The site on bacterial ferrous iron transport protein A posed a mixed chemical problem. It combined a strand offering backbone hydrogen bonds, nonpolar side chains on neighboring helices and loops, and scattered polar groups. A nanobody had to cover the nonpolar surface while leaving those polar groups satisfied.

Target sequence: MRKRHRQRGHPEESAEDTLPLTALRVGEAGTVRELRLHDHTIAQKLLALGVVPGVRVKVVQRFPVYVLQIGFTQIAIDHHLAKAVRVEPDTET

Starting nanobody: QVQLQESGGGLVQAGGSLRLSCAASGSTFSLRTMGWYRQAPGKQRELLASINSGGSTNYADSVKDRFTISRDNAKNTVYLQINSLKPEDTAVYYCNSVLDLQGGAAPVYWGQGTQVTVSS

Computed backbone of the complex, before any changes:
């Protein structure tokens, strides 16, 4: 929305059908669409670990940190990074 | 690449105790958060305890009065002391390892597990 205005050339506006990973429950999955991170070094670390646009991720654990299944590997990420990872949730109804 | 091997499981009577060990390969053990988990047949794997690189611990409410996690960085080993065992503690127990998250992401490594069976 929008409304409003919003002095706003901010990341949320670029990916309207996406949710943060923190919106997924254990067992839910989605396809990575965007990393909303200002720190280039942290973004490159996520990319190197396989968190890249177009990749499917499944939430295996939410506490104490997020654990994601990506293909045959798992990675741990903290809540701040999980919120910055934007996914298109699986469309299966 | 980290390899983890759990040991110390076995058959024990209710009310008994076991000390589980998880030996880790590699030179970064002192920088890692280590965790203990269990999985009973037909249930999801659950976190029991974790210990970070600074020695701070966290426990699931269901076990915090009976289980104690500790680490020995010189031996690259994490331990779980499990006391006052009950038949419902029967499960495969796993350890895992991840570099301490200062910057937010790292791969997770798992051991193959050790069976704990508690007879009534």
């Amino acid at each position: 929305m929008r409304k409003r205005h919003r002095q706003r050339g901010h990341p949320e506006e670029s990916a309207e059908d996406t949710l943060p990973l923190t919106a997924l429950r254990v067992g839910e999955a989605g396809t990575v669409r965007e990393l909303r991170l200002h720190d280039h070094t942290i973004a490159q670390k996520l990319l190197a670990l396989g968190v890249v646009p177009g990749v499917r991720v499944k939430v295996v654990q939410r506490f104490p940190v997020y654990v994601l299944q990506i293909g045959f590997t798992q990675i741990a990420i903290d809540h701040h990074l999980a919120k910055a990872v934007r996914v298109e949730p699986d469309t299966e109804t | 690449q980290v390899q983890l091997q759990e040991s110390g499981g076995g058959l024990v009577q209710a009310g008994g105790s076991l000390r589980l060990s998880c030996a880790a390969s590699g030179s970064t053990f002192s920088l890692r958060t280590m965790g203990w988990y269990r999985q009973a047949p037909g249930k999801q794997r659950e976190l029991l305890a974790s210990i970070n690189s600074g020695g701070s611990t966290n426990y699931a409410d269901s076990v915090k009065d009976r289980f104690t996690i500790s680490r020995d960085n010189a031996k690259n080993t994490v331990y779980l002391q499990i006391n006052s065992l009950k038949p419902e503690d029967t499960a495969v127990y796993y350890c895992n390892s991840v570099l301490d998250l200062q910057g937010g992401a790292a791969p997770v490594y798992w051991g193959q597990g050790t069976q704990v069976t508690v007879s009534s």

Numbering ran sequentially along each chain and followed no antibody convention. All structures were predicted, and every binding outcome was computed from them, not measured.

The starting binder relied mainly on CDR3. Its Gly104, Ala106 and Val108 paired backbone to backbone with target Asp78, Ala76 and Gln74, respectively, while Leu101, Ala105, Pro107 and Val108 supplied nonpolar contact. In the framework, Leu47 met target Pro64 and Trp110 hydrogen-bonded to target Gln74. Each step made substitutions in the reference, the best binder up to that point.

The first step put glutamine in place of Asn58 and tyrosine in place of Gly103; if tested, this variant was expected to come out behind the reference. CDR2 residue 58 had grazed target Phe63 and Pro64, and CDR3 residue 103 had grazed target Ile42 and Leu81. No reliable complex emerged to explain the decline.

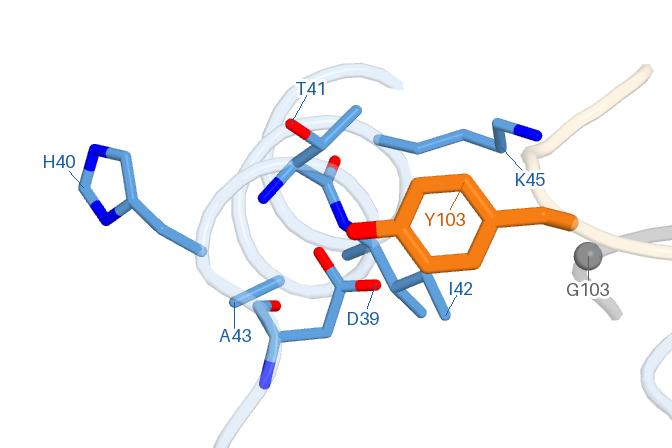
Tyrosine in place of Gly103, overlaid on the reference pose near target Ile42 and Lys45, with the old side chain gray, the new one orange and target residues blue. Throughout, dashed lines are the polar contacts of just the one model drawn; some don't hold up in repeat predictions, and the text doesn't count them.

With tyrosine in place of Leu101 and aspartate in place of Gly104, predicted affinity decreased. Leu101 had rested against target Val65, Ala76 and Ile77, and Gly104 had paired with target Asp78. A larger ring or an added charge might have disturbed this arrangement, but the variant's placement was uncertain.

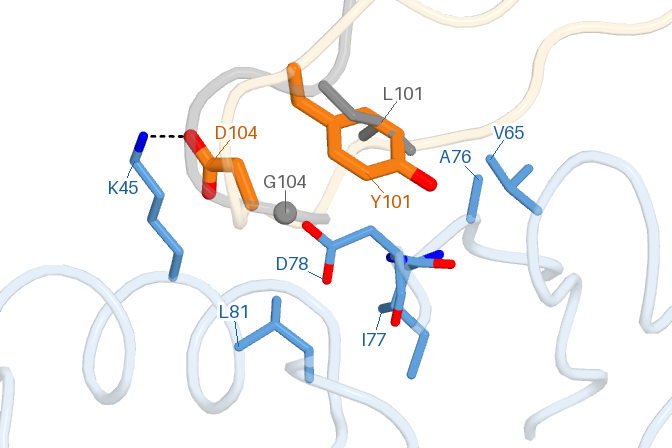
Tyrosine in place of Leu101 and aspartate in place of Gly104, near target Val65, Ile77 and Asp78.

Given leucine in place of Ala105 and tryptophan in place of Val108, modelled binding went down. Ala105 had contacted target Ile77, and Val108 had covered target Val67 and Gln74 through Ala76. Both substitutions added bulk along the paired strand, but without a dependable structure neither could be singled out.

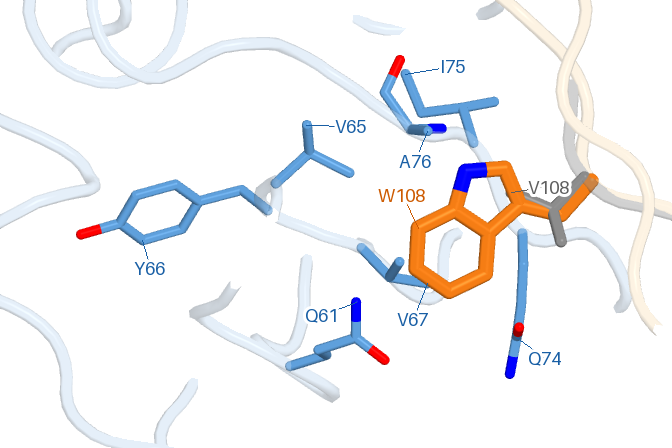
Tryptophan in place of Val108, overlaid on the reference pose near target Val67 and Gln74.

The variant with tyrosine in place of Asn58 and tryptophan in place of Val108 was predicted to bind far better, and became the reference. Tyr58 settled against target Phe63, which asparagine had only brushed. Trp108 retained valine's contacts and backbone bond while reaching target Gln61. Both rings plausibly buried more surface. Since tryptophan also featured in the preceding step, its accompanying substitution evidently mattered.

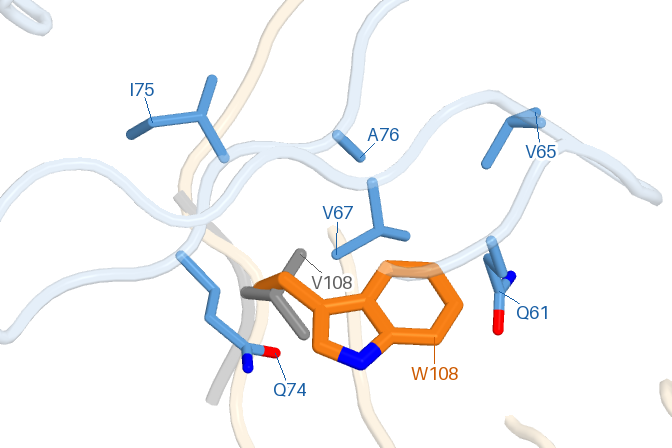
Tryptophan in place of Val108, beside target Gln61, Val67 and Gln74.

If tested, asparagine in place of Gln102 with isoleucine in place of Trp108 was expected to trail the reference. Neither amide at 102 engaged the target steadily. Ile108 held the strand but fell short of target Gln61, and binder Leu47 left target Phe63 and Pro64. These losses seemingly outweighed a new hydrogen bond from the Gly103 backbone to target Asp78.

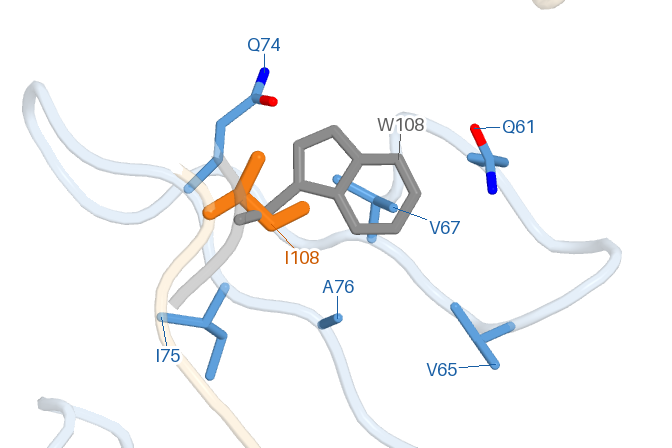
Isoleucine in place of Trp108, beside target Gln61, Val67 and Gln74.

With lysine in place of Gly104 and glycine in place of Ala106, computed affinity decreased sharply. The original residues had paired with the backbone of target Asp78 and Ala76. Glycine could have loosened the strand, and lysine introduced a long charged chain, but no trustworthy pose was available to check either idea.

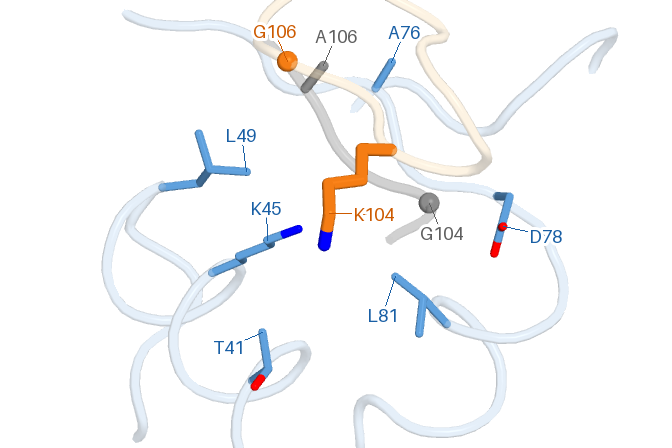
Lysine in place of Gly104 and glycine in place of Ala106, overlaid on the reference pose near target Ala76 and Asp78.

Given tryptophan in place of Tyr58 and glutamate in place of Trp108, predicted binding went down steeply. Tyr58 had lain against target Phe63, and Trp108 across target Val67, Ile75 and Ala76. The complex was poorly defined, although burying a carboxylate on that nonpolar patch would probably have been costly.

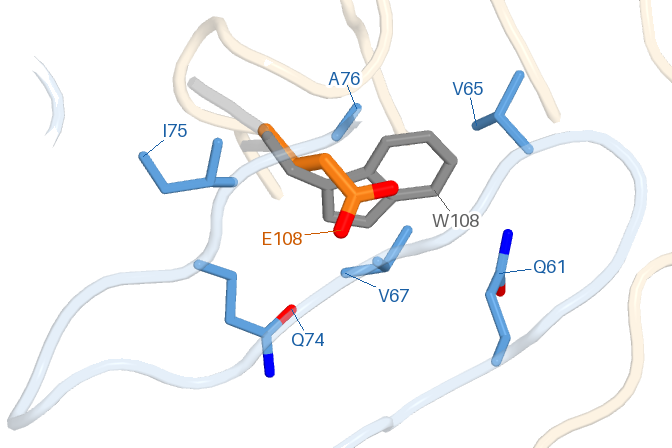
Glutamate in place of Trp108, overlaid on the reference pose near target Val67, Ile75 and Ala76.

The variant with alanine in place of Gly103 and tyrosine in place of Gly104 bound far worse in the model. Gly103 had skimmed target Ile42, and Gly104 had paired with target Asp78. Replacing both glycines might have restricted the loop, but no convincing arrangement was found.

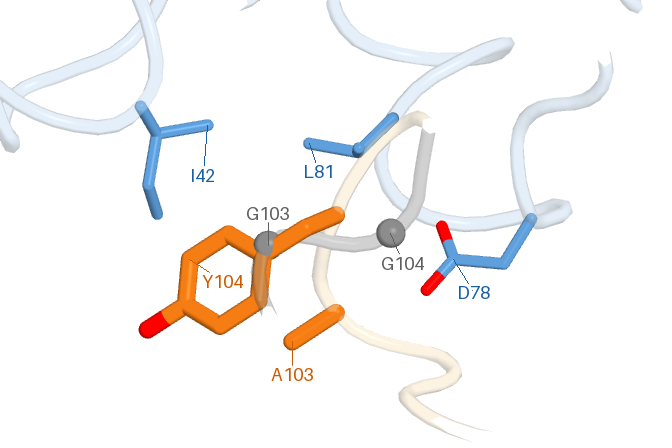
Alanine in place of Gly103 and tyrosine in place of Gly104, near target Ile42, Asp78 and Leu81.

If tested, phenylalanine in place of Tyr58 with leucine in place of Gly103 was expected to fall far behind. The first substitution removed a hydroxyl from the ring beside target Phe63, and the second added a branched chain near target Ile42. The variant could not be placed reliably, and the earlier contacts did not explain so large a loss.

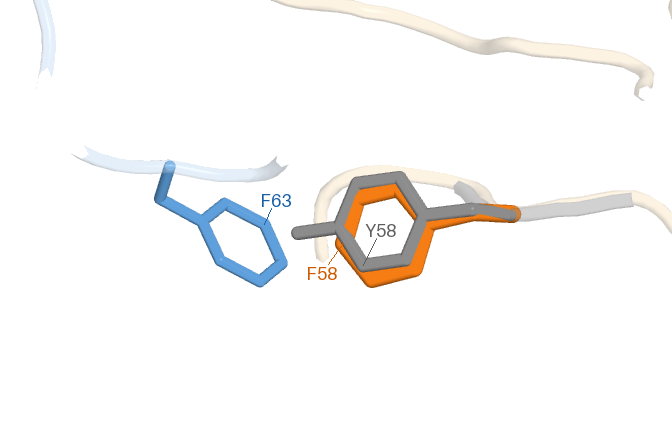
Phenylalanine in place of Tyr58, overlaid on the reference pose beside target Phe63.

With isoleucine in place of Val98 and aspartate in place of Gly104, predicted affinity decreased. CDR3 residue 98 exchanged a glancing contact with target Ala76 for packing against target Pro64. Asp104 kept its backbone pairing and formed a salt bridge with target Lys45, while the Gly103 backbone bonded to target Asp78. However, binder Tyr37 and Trp108 both lost target Gln61, which may have outweighed these gains.

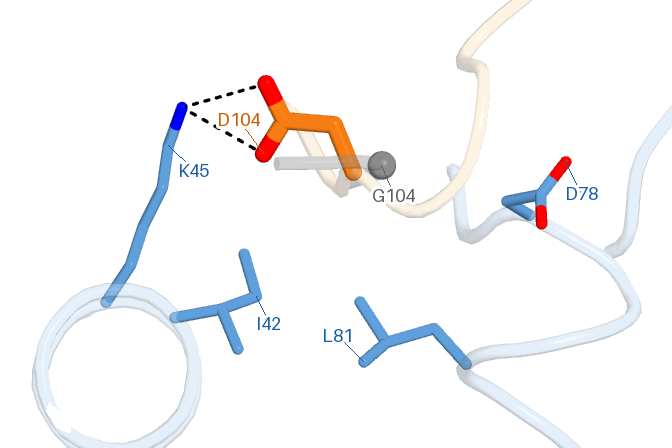
Aspartate in place of Gly104, near target Lys45 and Asp78.

Given lysine in place of Ala105 and tyrosine in place of Trp108, computed binding went down markedly. Lysine put a charge where alanine had met target Ile77, and tyrosine offered the target strand a smaller, hydroxylated ring. Either might have fitted poorly, but the pose was too uncertain to tell.

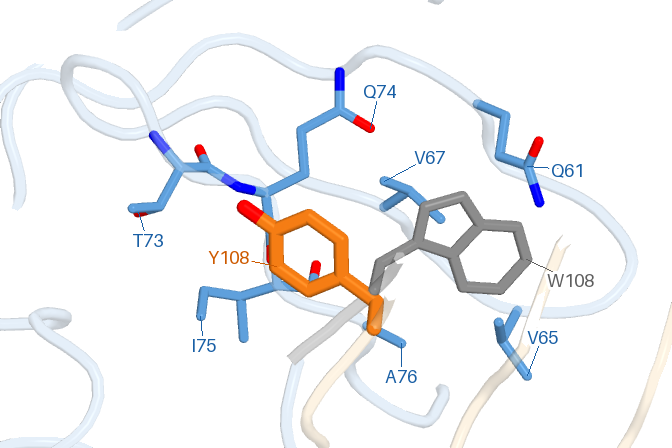
Tyrosine in place of Trp108, overlaid on the reference pose near target Gln61, Val67 and Gln74.

The variant with threonine in place of Leu101 and phenylalanine in place of Gly103 was predicted to bind better, and became the reference. Residue 101 had no persistent contact before or after. Where glycine had only skimmed target Ile42, Phe103 nestled among target Ile42, Lys45, Leu46, Leu49 and Leu81. Covering this largely nonpolar helical surface was a plausible explanation, though the substitution was not isolated, and tyrosine and leucine here had accompanied losses.

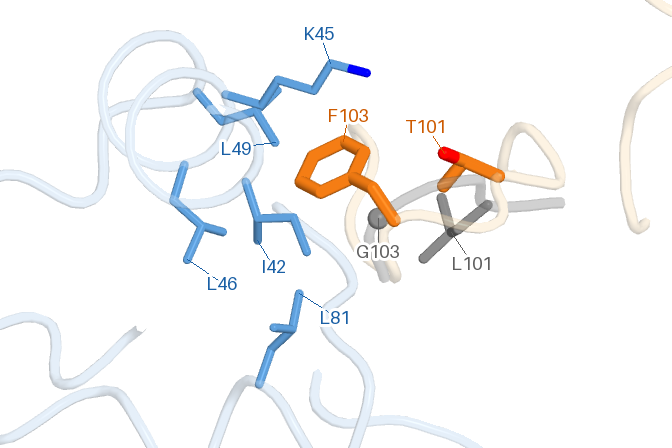
Phenylalanine in place of Gly103 and threonine in place of Leu101, with target Ile42, Leu46, Leu49 and Leu81.

Asparagine in place of Gln102 and isoleucine in place of Trp108 were next applied to this reference; if tested, the variant was expected to come out behind. Residue 102 remained disengaged. Ile108 lacked tryptophan's contact with target Val65, and binder Tyr37 left target Gln61. New packing of binder Val98 on target Ala76 apparently did not compensate.

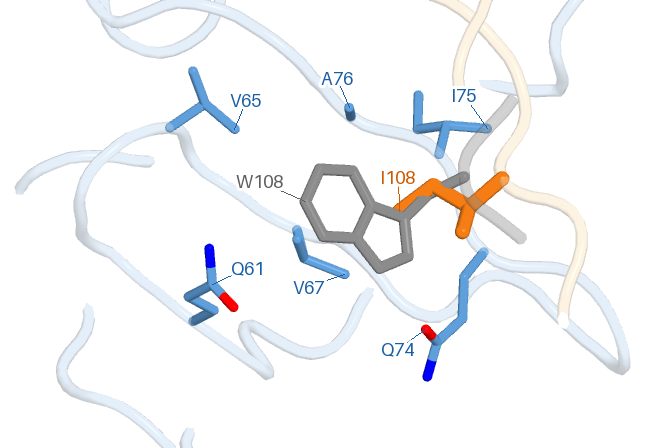
Isoleucine in place of Trp108, beside target Val65, Val67 and Ala76.

With threonine in place of Phe103 and isoleucine in place of Ala106, modelled affinity decreased greatly. Threonine was probably too small to cover the target helices as the ring had, and isoleucine might have crowded the backbone pairing with target Ala76. No credible pose supported either reading.

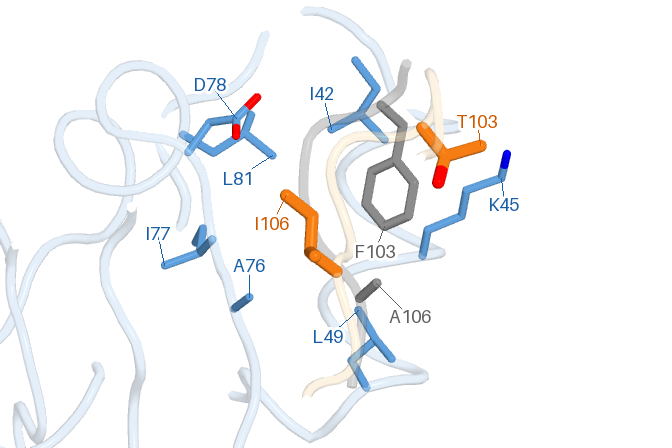
Threonine in place of Phe103 and isoleucine in place of Ala106, overlaid on the reference pose near target Ile42, Leu49 and Ala76.

Given phenylalanine in place of Val98, leucine in place of Thr101, asparagine in place of Gln102 and isoleucine in place of Trp108, predicted binding went up, and all four were carried forward. Phe98 covered target Val65 and Ala76, which valine had scarcely reached. Leu101 engaged those residues plus target Ile77 and Asp78, and Asn102 brushed target Asp78. Binder Tyr58 gained target Pro64, although Tyr37 left target Gln61 and Phe103 left target Ile42 and Lys45. Because the substitutions at 102 and 108 had lost ground by themselves, Phe98 and Leu101 together probably supplied the gain, covering the Val65 surface vacated by tryptophan.

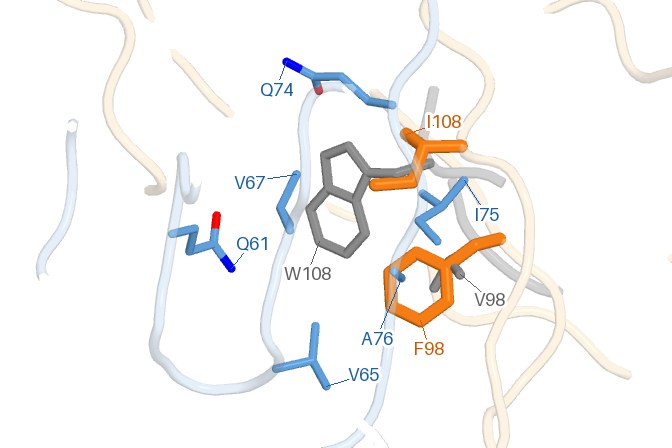
Isoleucine in place of Trp108 and phenylalanine in place of Val98, near target Val65, Val67 and Ala76.

The variant with asparagine in place of Ser50, valine in place of Phe98, leucine in place of Phe103 and aspartate in place of Ile108 was predicted to bind far worse. CDR2 Ser50 had only grazed target Pro64. The other substitutions removed rings from target Val65 and His80 and put a charge at the nonpolar strand patch. These were plausible liabilities, but the complex remained unresolved.

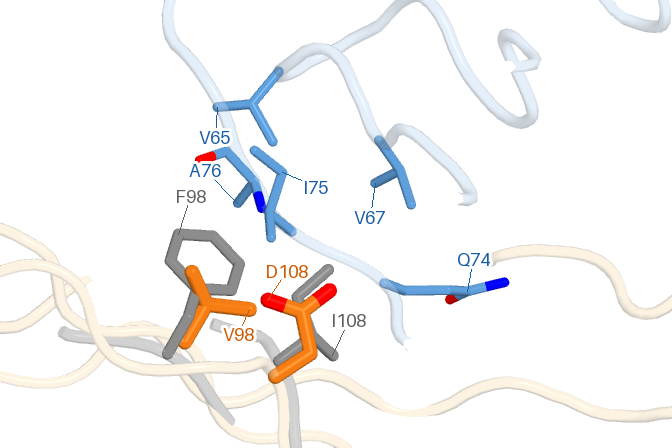
Aspartate in place of Ile108 and valine in place of Phe98, overlaid on the reference pose near target Val65, Val67 and Ala76.

If tested, serine in place of Leu31 with serine in place of Gly104 was expected to come out ahead, and this variant became the reference. CDR1 residue 31 made no steady contact in either form. Ser104 preserved glycine's hydrogen bonds to target Asp78, while binder Phe103 gained target Ile42 and Leu81. Serine may have steadied the loop and seated its neighbor's ring, though a contribution from position 31 was not excluded.

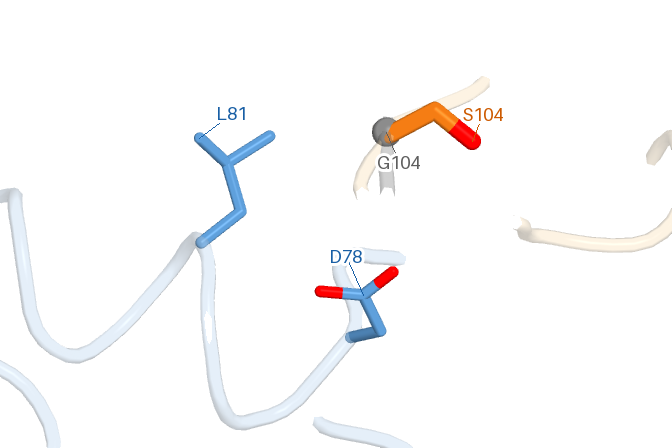
Serine in place of Gly104, beside target Asp78 and Leu81.

With aspartate in place of Tyr58 and glycine in place of Phe103, computed affinity decreased sharply. Asp58 gave up target Pro64 and merely skimmed target Phe63. Gly103 kept its backbone bond to target Asp78 but lost target Ile42, His80 and Leu81, and Ser104 lost one bond to that aspartate. Backbone pairing seemed insufficient without the two rings.

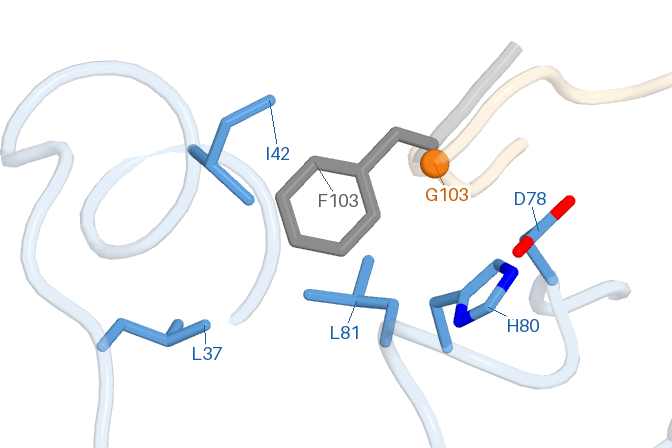
Glycine in place of Phe103, near target Ile42, His80 and Leu81.

Given aspartate in place of Tyr58, threonine in place of Ser104, phenylalanine in place of Ala105 and valine in place of Ile108, predicted binding went down steeply. Thr104 and Val108 preserved their predecessors' contacts, and Asp58 shifted from target Pro64 to Phe63. Phe105 extended beyond target Ile77 to Lys45, Leu46 and Leu49, but binder Phe103 lost target Ile42 and Leu81. The two rings may have competed for space, and the charge at 58 may have added a penalty.

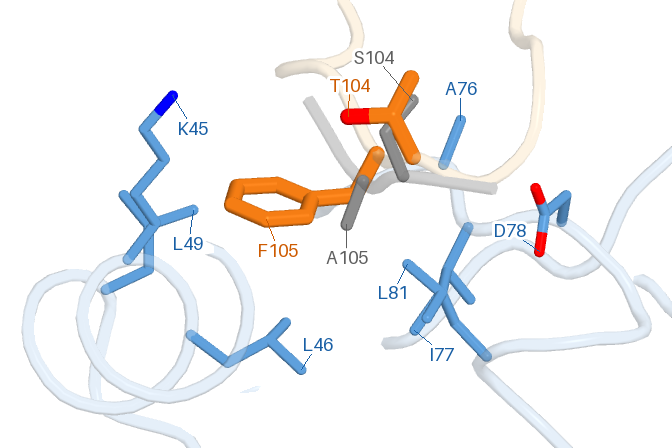
Phenylalanine in place of Ala105 and threonine in place of Ser104, near target Leu46, Leu49, Ile77 and Asp78.

The best design overall came from the seventeenth step, with a confidently modelled interface and far better predicted binding than the start. It carried the new residues Ser31, Tyr58, Phe98, Asn102, Phe103, Ser104 and Ile108.

Final nanobody: QVQLQESGGGLVQAGGSLRLSCAASGSTFSSRTMGWYRQAPGKQRELLASINSGGSTYYADSVKDRFTISRDNAKNTVYLQINSLKPEDTAVYYCNSFLDLNFSAAPIYWGQGTQVTVSS

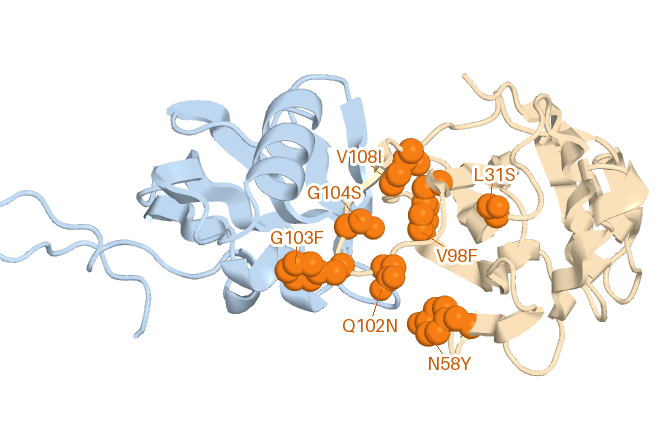
The final complex, with the target pale blue, the binder pale orange and side chains differing from the start as orange spheres.

The predictions favored a CDR3 paired through positions 104, 106 and 108 with the backbone of target Asp78, Ala76 and Gln74, with small side chains at 104 through 106. Around it they favored nonpolar cover: Phe103 against target Ile42, His80 and Leu81, Pro107 against target Leu49, and Tyr58 and Leu47 against target Pro64. Position 108 suited tryptophan, or isoleucine when Phe98 and Leu101 covered target Val65 and Ala76. Framework Tyr37 and Trp110 added hydrogen bonds to target Gln61 and Gln74.

The predictions disfavored variants with acidic residues at 58 or 108, charge or bulk at 104 or 105, or replacement of Ala106 or Phe103. Because substitutions always came in groups, these preferences remained inferences about combinations.